# Pairing a minibinder with an IclR-ED domain

The target, an IclR-ED domain-containing protein from Nocardioidaceae, poses a mixed chemical problem. Exposed strand backbone needs hydrogen-bond partners, neighboring hydrophobic surfaces need side chains that fit, and arginines border both. Every structure and binding effect described here is a computational estimate that experiments would have to confirm.

Target sequence: MHSPVGRRLPAYSTALGRAILAEHPADVREALVPDAIDPITTHTVTERDAVLAIIDKAADLGYAAESDESCIGVRCFGVALPFARPAIDGLSVAVPMSRLDGAREDFIIETLLSVKARLSMEFAHSVR

Starting binder, 66 residues: MEITIKKFLIVYLGDIKIKIHRGRFEGGRPFRVSRNPDRRSLKRAIRLVIERLNPDAEFRVIEDDE

Structure prediction before any mutation:
Amino acid sequence: MHSPVGRRLPAYSTALGRAILAEHPADVREALVPDAIDPITTHTVTERDAVLAIIDKAADLGYAAESDESCIGVRCFGVALPFARPAIDGLSVAVPMSRLDGAREDFIIETLLSVKARLSMEFAHSVR
Amino acid sequence: MEITIKKFLIVYLGDIKIKIHRGRFEGGRPFRVSRNPDRRSLKRAIRLVIERLNPDAEFRVIEDDE
């Protein structure tokens, strides 16, 4: 188990953090992704513009995914939760890649998006 | 300026780990955030995910600092 003191991984290098950042305005995202990115693994994306593009894609898709970037052999999926504006909470699912196939991946993504959508609708309704 | 992720809730569901994290902003937040209600909302999010992934599972939510 990675029990990081490190529960303080940089948001911009994790699926969960990227999903949270994707709910923020672009100028905020750009302010929070540094020019110098320390790799967590040998697979961590360390080019700032590439990380920003990944976050932009996550904003379009509604979720973020990454493999090997925070833990070798693990694929993570993350969505932001709508309990604050802008988002500060996220939910992630991590699965060993050796036990992940396309159907299971699709089901996990569909589940996360469905829960996000449901919570977003309930949040919007309760604000009335 | 750094934003990091503080682990808040973890659930293990077989080989799947489900986590809820809150962003931690080292040096303060560059923006204002509306306040949401409590831990019950975060636990509900996990429950909804678990109900879809494994509807027959019984589970216990464990907080990191408990």

In the starting model, the binder's second strand pairs with the target backbone between Ile88 and Ala94, while its helix lies across target Phe83, Val115 and Leu119. Each candidate mutates the best design so far and is compared with it.

## Candidate 1: K7E + S41I

Binder Lys7, in the first strand, has no steady target contact, while Ser41, in the helix, rests against target Phe83. The pair is predicted to be deleterious and is dropped. No reliable pose emerges, so the contacts cannot show which mutation is responsible.

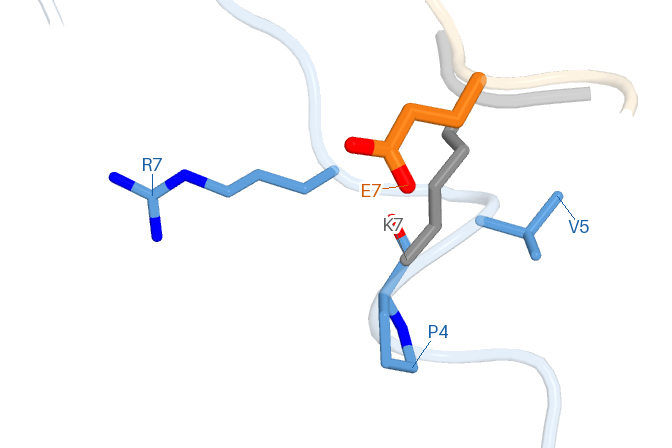
K7E near target Pro4, Val5 and Arg7, with the old side chain gray, the new one orange and target residues blue. Dashes in these pictures mark polar contacts in a single prediction; only those that persist from model to model count as bonds in the text.

## Candidate 2: Y12F

Binder Tyr12, in the first strand, makes no lasting contact with the target. Removing its hydroxyl is predicted to be neutral, and tyrosine stays. Phenylalanine is equally uninvolved, although binder Ile5 now touches target Leu9.

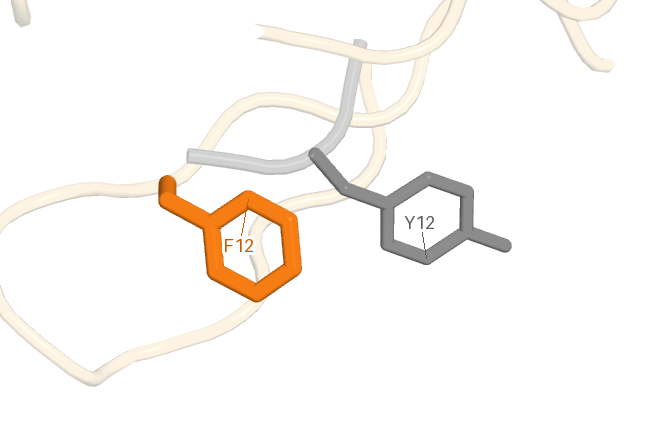
Y12F, with the old binder overlaid on the new pose and no target residue close enough to draw.

## Candidate 3: R44Y

In the binder helix, Arg44 forms a salt bridge with target Glu122 but lies near the like-charged target Arg118. Predicted affinity is essentially unchanged, so arginine remains. Tyrosine packs against target Leu119 and Glu122 and hydrogen-bonds to the latter. These contacts, with less repulsion, may offset the lost salt bridge.

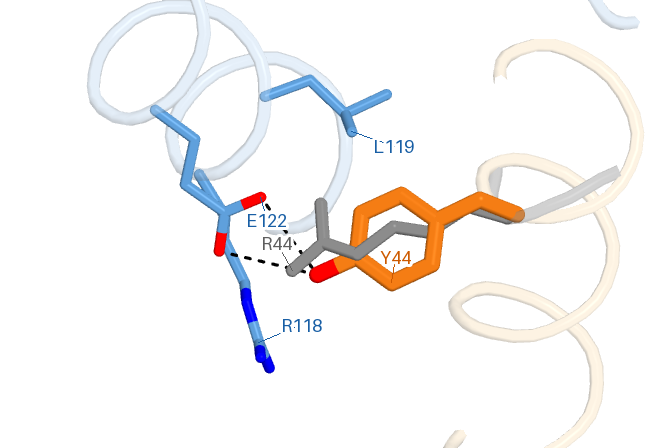
R44Y beside target Arg118, Leu119 and Glu122.

## Candidate 4: R24P + V33P

Binder Arg24, in the second strand, has no steady partner, and Val33, in a loop, touches target Ile88. The prolines are predicted to be harmless but are not kept. The pose shifts: Pro24 grazes target Arg8, Pro33 has no lasting contact, and binder Arg22 loses its salt bridge to target Asp89. The contacts do not explain why this costs so little.

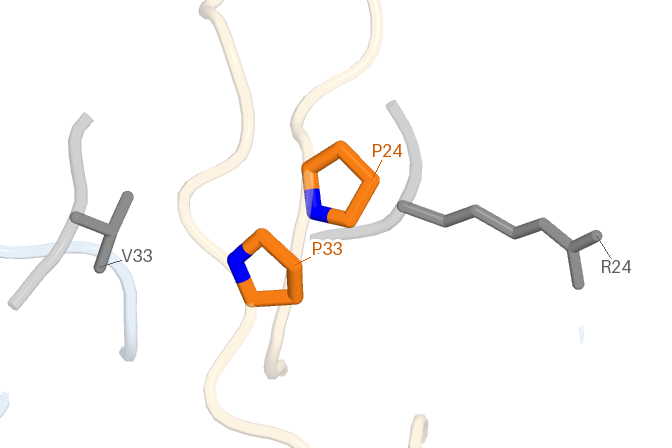
R24P and V33P, with the old binder overlaid on the new pose and no target residue close enough to draw.

## Candidate 5: H21S

Binder His21, in the second strand, touches target Leu16 and shares a backbone hydrogen bond with target Gly90. Predicted affinity is higher, and H21S is carried forward. Serine preserves these interactions, while binder Asp15 gains contact with target Pro96. A smaller side chain may let the paired strands settle more comfortably.

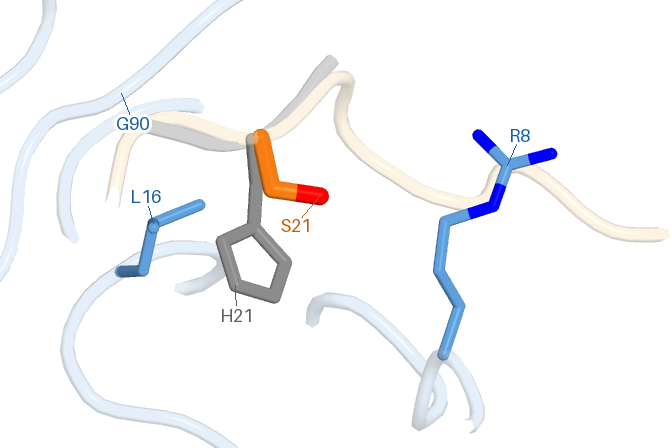
H21S with target Arg8, Leu16 and Gly90.

## Candidate 6: I18V + S41T

Binder Ile18, in the second strand, packs against target Leu91, and Ser41 meets target Phe83. Together the mutations are predicted to be harmful and are discarded. Val18 touches target Val93 instead, Thr41 still meets Phe83, and binder Leu48 loses target Leu119. Either the shortened strand residue or the branched helix residue could disturb the packing.

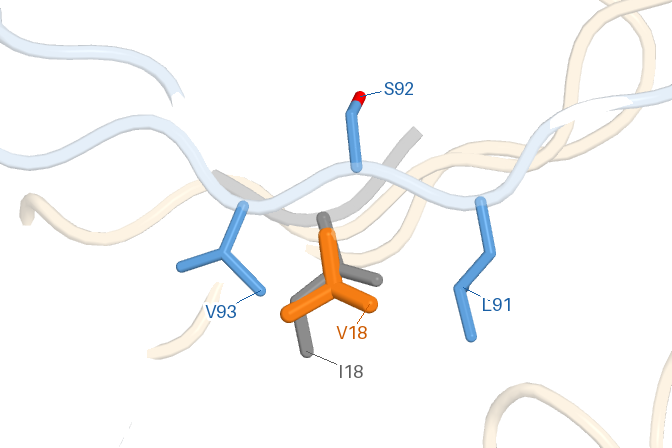
I18V with target Leu91, Ser92 and Val93.

## Candidate 7: K7E

Binder Lys7, still without a steady partner, now changes alone. The charge reversal is predicted to be beneficial and is retained. Glu7 forms a backbone hydrogen bond with target Arg7, while binder Ile5 gains target Leu9 and Thr14, and binder Lys6 gains target Arg8. No salt bridge appears, but removing positive charge may help this strand approach the arginines. The result casts suspicion on S41I in candidate 1, although that design also lacked H21S.

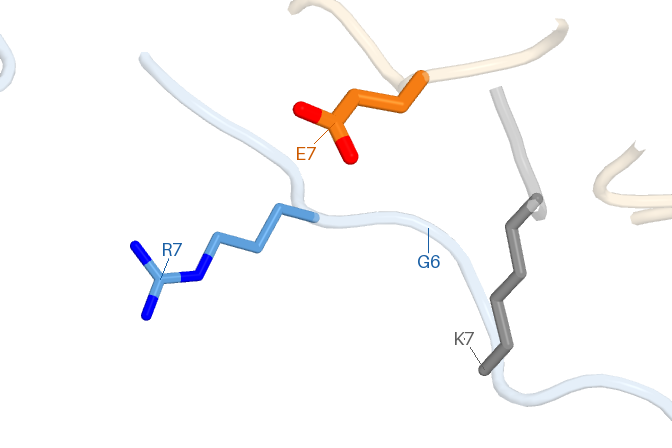
K7E near target Gly6 and Arg7, with the old binder overlaid on the new pose.

## Candidate 8: V33A

Val33 is the binder loop residue that packs against target Ile88. Trimming it is predicted to be neutral, and valine stays. Alanine only brushes target Arg85, Pro86 and Ile88, which suggests that the original packing contributes little.

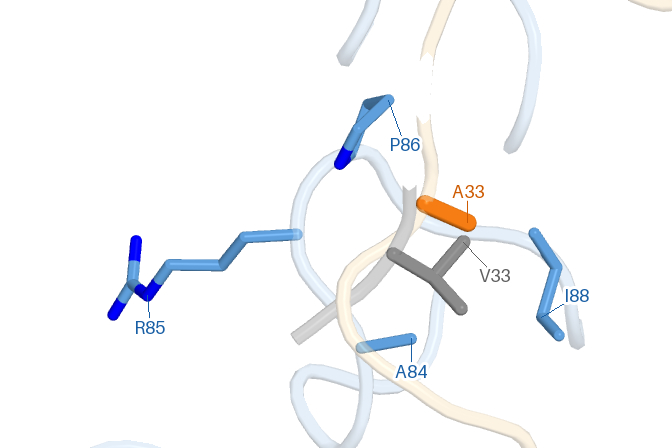
V33A beside target Ala84, Arg85, Pro86 and Ile88.

## Candidate 9: I5V + I20F

Binder Ile5, in the first strand, bonds to the backbone of target Leu9 and packs against Leu9, Ala11, Thr14 and Leu16. Binder Ile20, in the second, contacts target Leu81 and Leu91. Predicted affinity is much lower, and neither mutation is kept. Val5 gives up only Thr14, while Phe20 trades Leu91 for target Asp89 and Gly90. The ring may fit poorly, but this pair cannot establish that.

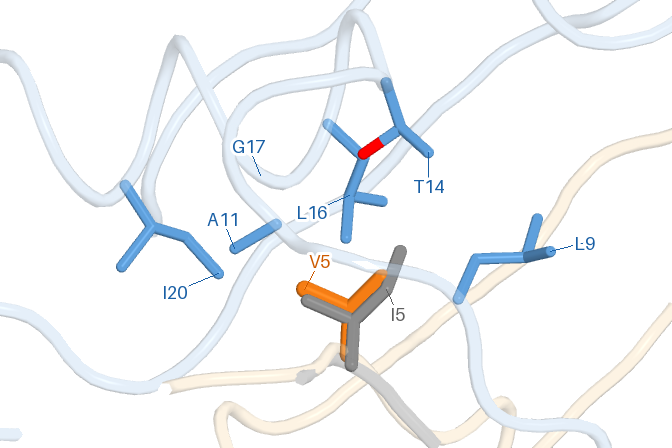
I5V among target Leu9, Ala11, Thr14, Leu16, Gly17 and Ile20.

## Candidate 10: S21G + L48K

Binder Ser21 touches target Leu16 and bonds to Gly90, while Leu48, in the binder helix, covers target Val115, Arg118 and Leu119. The combination is predicted to be deleterious and is dropped. Gly21 keeps the backbone bond but loses Leu16. Lys48 retains Val115 and Leu119 and forms a salt bridge with target Glu122. A more flexible strand, or charge on a hydrophobic patch, could outweigh that gain.

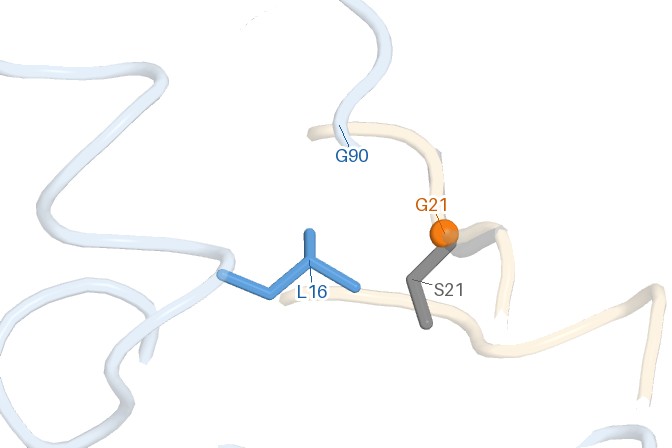
S21G with target Leu16 and Gly90.

## Candidate 11: R24W

Binder Arg24 now lies against target Arg8, despite their like charges. Tryptophan is predicted to be harmful, so arginine stays. The ring still touches Arg8 and removes the repulsion, so the contacts leave the loss unexplained. Its rigid bulk may be awkward here.

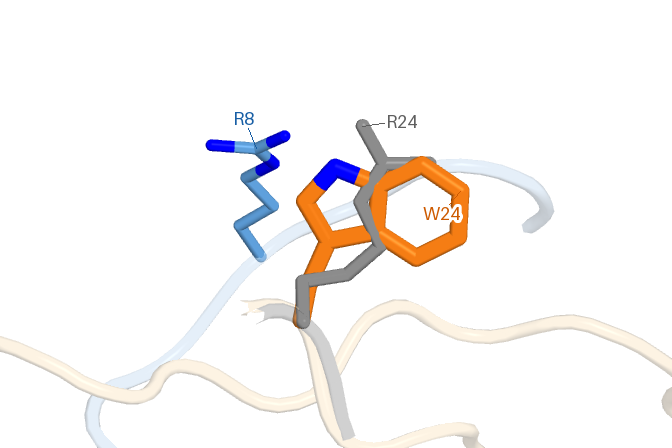
R24W beside target Arg8.

## Candidate 12: I5V + G23L

Binder Ile5 again sits among target Leu9, Ala11, Thr14 and Leu16, while Gly23, in the second strand, offers only a backbone hydrogen bond to target Ile88. This pair is predicted to be helpful, and both mutations are carried forward. Val5 loses Thr14 but keeps its other partners. Leu23 preserves the backbone bond and packs against target Ile20 and Ile88. Filling that hydrophobic space is a plausible benefit, although neither mutation is isolated.

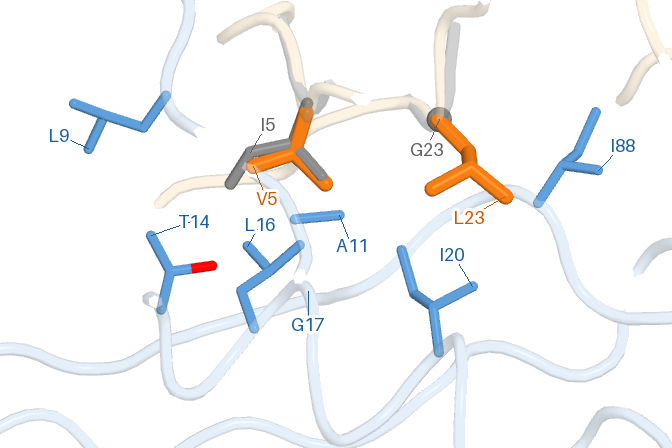
I5V and G23L with target Leu9, Ala11, Thr14, Leu16, Gly17, Ile20 and Ile88.

## Candidate 13: K17H

Binder Lys17, in the second strand, pairs with target Ala94 through its backbone. Predicted affinity stays about level, and lysine remains. Histidine makes the same bond, probably because that interaction depends little on the side chain.

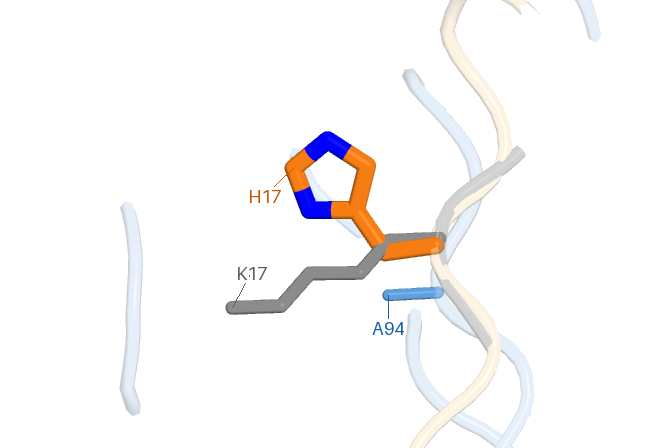
K17H opposite target Ala94.

## Candidate 14: E7F + L23M

Binder Glu7 packs and pairs with target Gly6 and Arg7, while Leu23 contacts target Ile20 and Ile88. The mutations are predicted to be strongly deleterious and are discarded. The backbone bonds survive, and Phe7 reaches target Leu9. Met23 stops packing on Ile88 and extends to target Ala11, Leu21 and His24, keeping Ile20. Losing the negative charge or leucine's compact fit may matter more than touching additional residues.

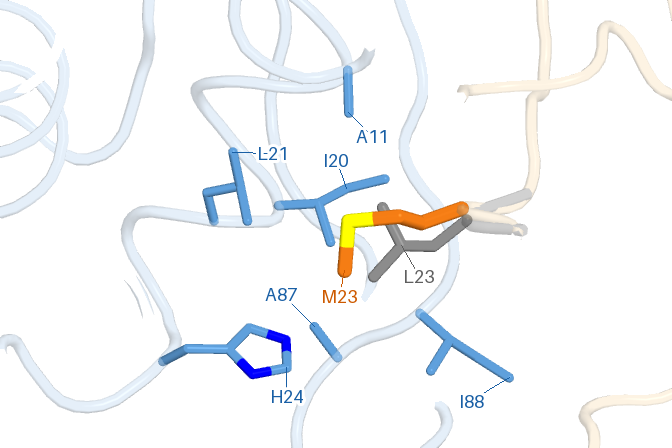
L23M among target Ala11, Ile20, Leu21, His24, Ala87 and Ile88.

## Candidate 15: K19S + D64Y

Binder Lys19, in the second strand, touches target Leu16 and bonds to the backbone of Ser92. Asp64, in the binder's tail, touches target Val5. Predicted affinity is higher, and both mutations are retained. Ser19 keeps only the backbone bond, while Tyr64 spreads across target Pro4, Val5 and Gly6. Broader tail packing or reduced positive charge near the target's arginines could account for the gain.

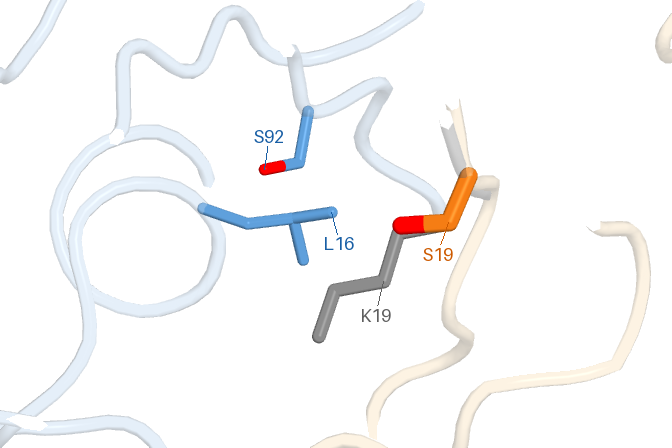
K19S with target Leu16 and Ser92.

## Candidate 16: R24I

Binder Arg24 still rests against the like-charged target Arg8. Isoleucine is predicted to be harmless but is not adopted. It makes only glancing contact with Arg8, so reduced repulsion may balance lost packing. Tryptophan's earlier penalty may therefore reflect size more than hydrophobicity.

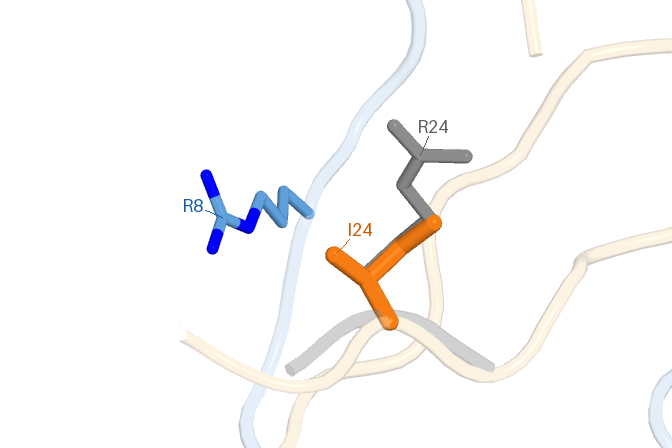
R24I beside target Arg8.

## Candidate 17: I20F

Binder Ile20, packed against target Leu81 and Leu91, now changes alone. Predicted affinity is far lower, and isoleucine stays. Phenylalanine touches the same leucines, but binder Ile18 loses target Leu91 and binder Arg22 stops packing on target Asp89. The ring probably displaces its neighbors, which would also explain candidate 9.

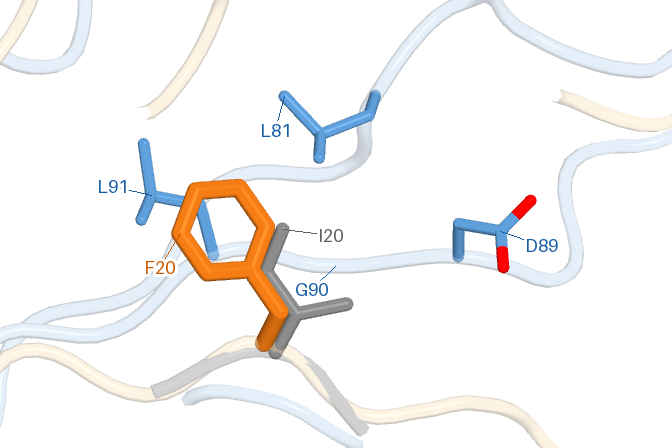
I20F with target Leu81, Asp89, Gly90 and Leu91.

## The resulting design

Candidate 15 is the best overall, carrying I5V + K7E + K19S + H21S + G23L + D64Y. Its predicted affinity is much higher than that of the starting binder, and its interface is modelled with confidence.

Final sequence: MEITVKEFLIVYLGDIKISISRLRFEGGRPFRVSRNPDRRSLKRAIRLVIERLNPDAEFRVIEYDE

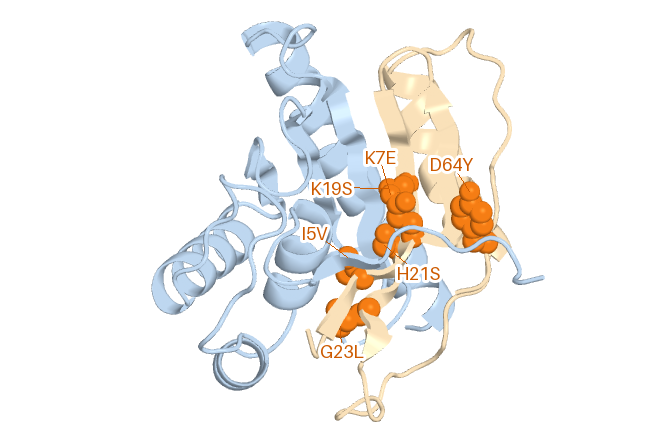
The final complex, with the target pale blue, the binder pale orange and the mutated side chains as orange spheres.

## What the predictions favor

The predictions favor a binder that pairs backbones along two stretches of the target. Binder positions 17, 19, 21 and 23 bond to target Ala94, Ser92, Gly90 and Ile88, while positions 3, 5 and 7 bond to target Ala11, Leu9 and Arg7. Serine is preferred to histidine at binder position 21, and glutamate to lysine at 7.

Hydrophobic packing appears to reward fit over size. Binder Ile18 and Ile20 cover target Leu91, and binder Leu48, Val49 and Leu53 line the target helix from Phe107 to Leu119. Salt bridges join binder Asp15 to target Arg99 and Arg104, and binder Arg22 to target Asp89. Binder Val5, Leu23, Ser19 and Tyr64 are supported only as the pairs in which they arrived.

The clearest changes to avoid are phenylalanine at binder position 20 and tryptophan at 24. Branched residues at 41, valine at 18, glycine at 21, lysine at 48, phenylalanine at 7 and methionine at 23 also warrant caution, though each was tested only alongside another mutation.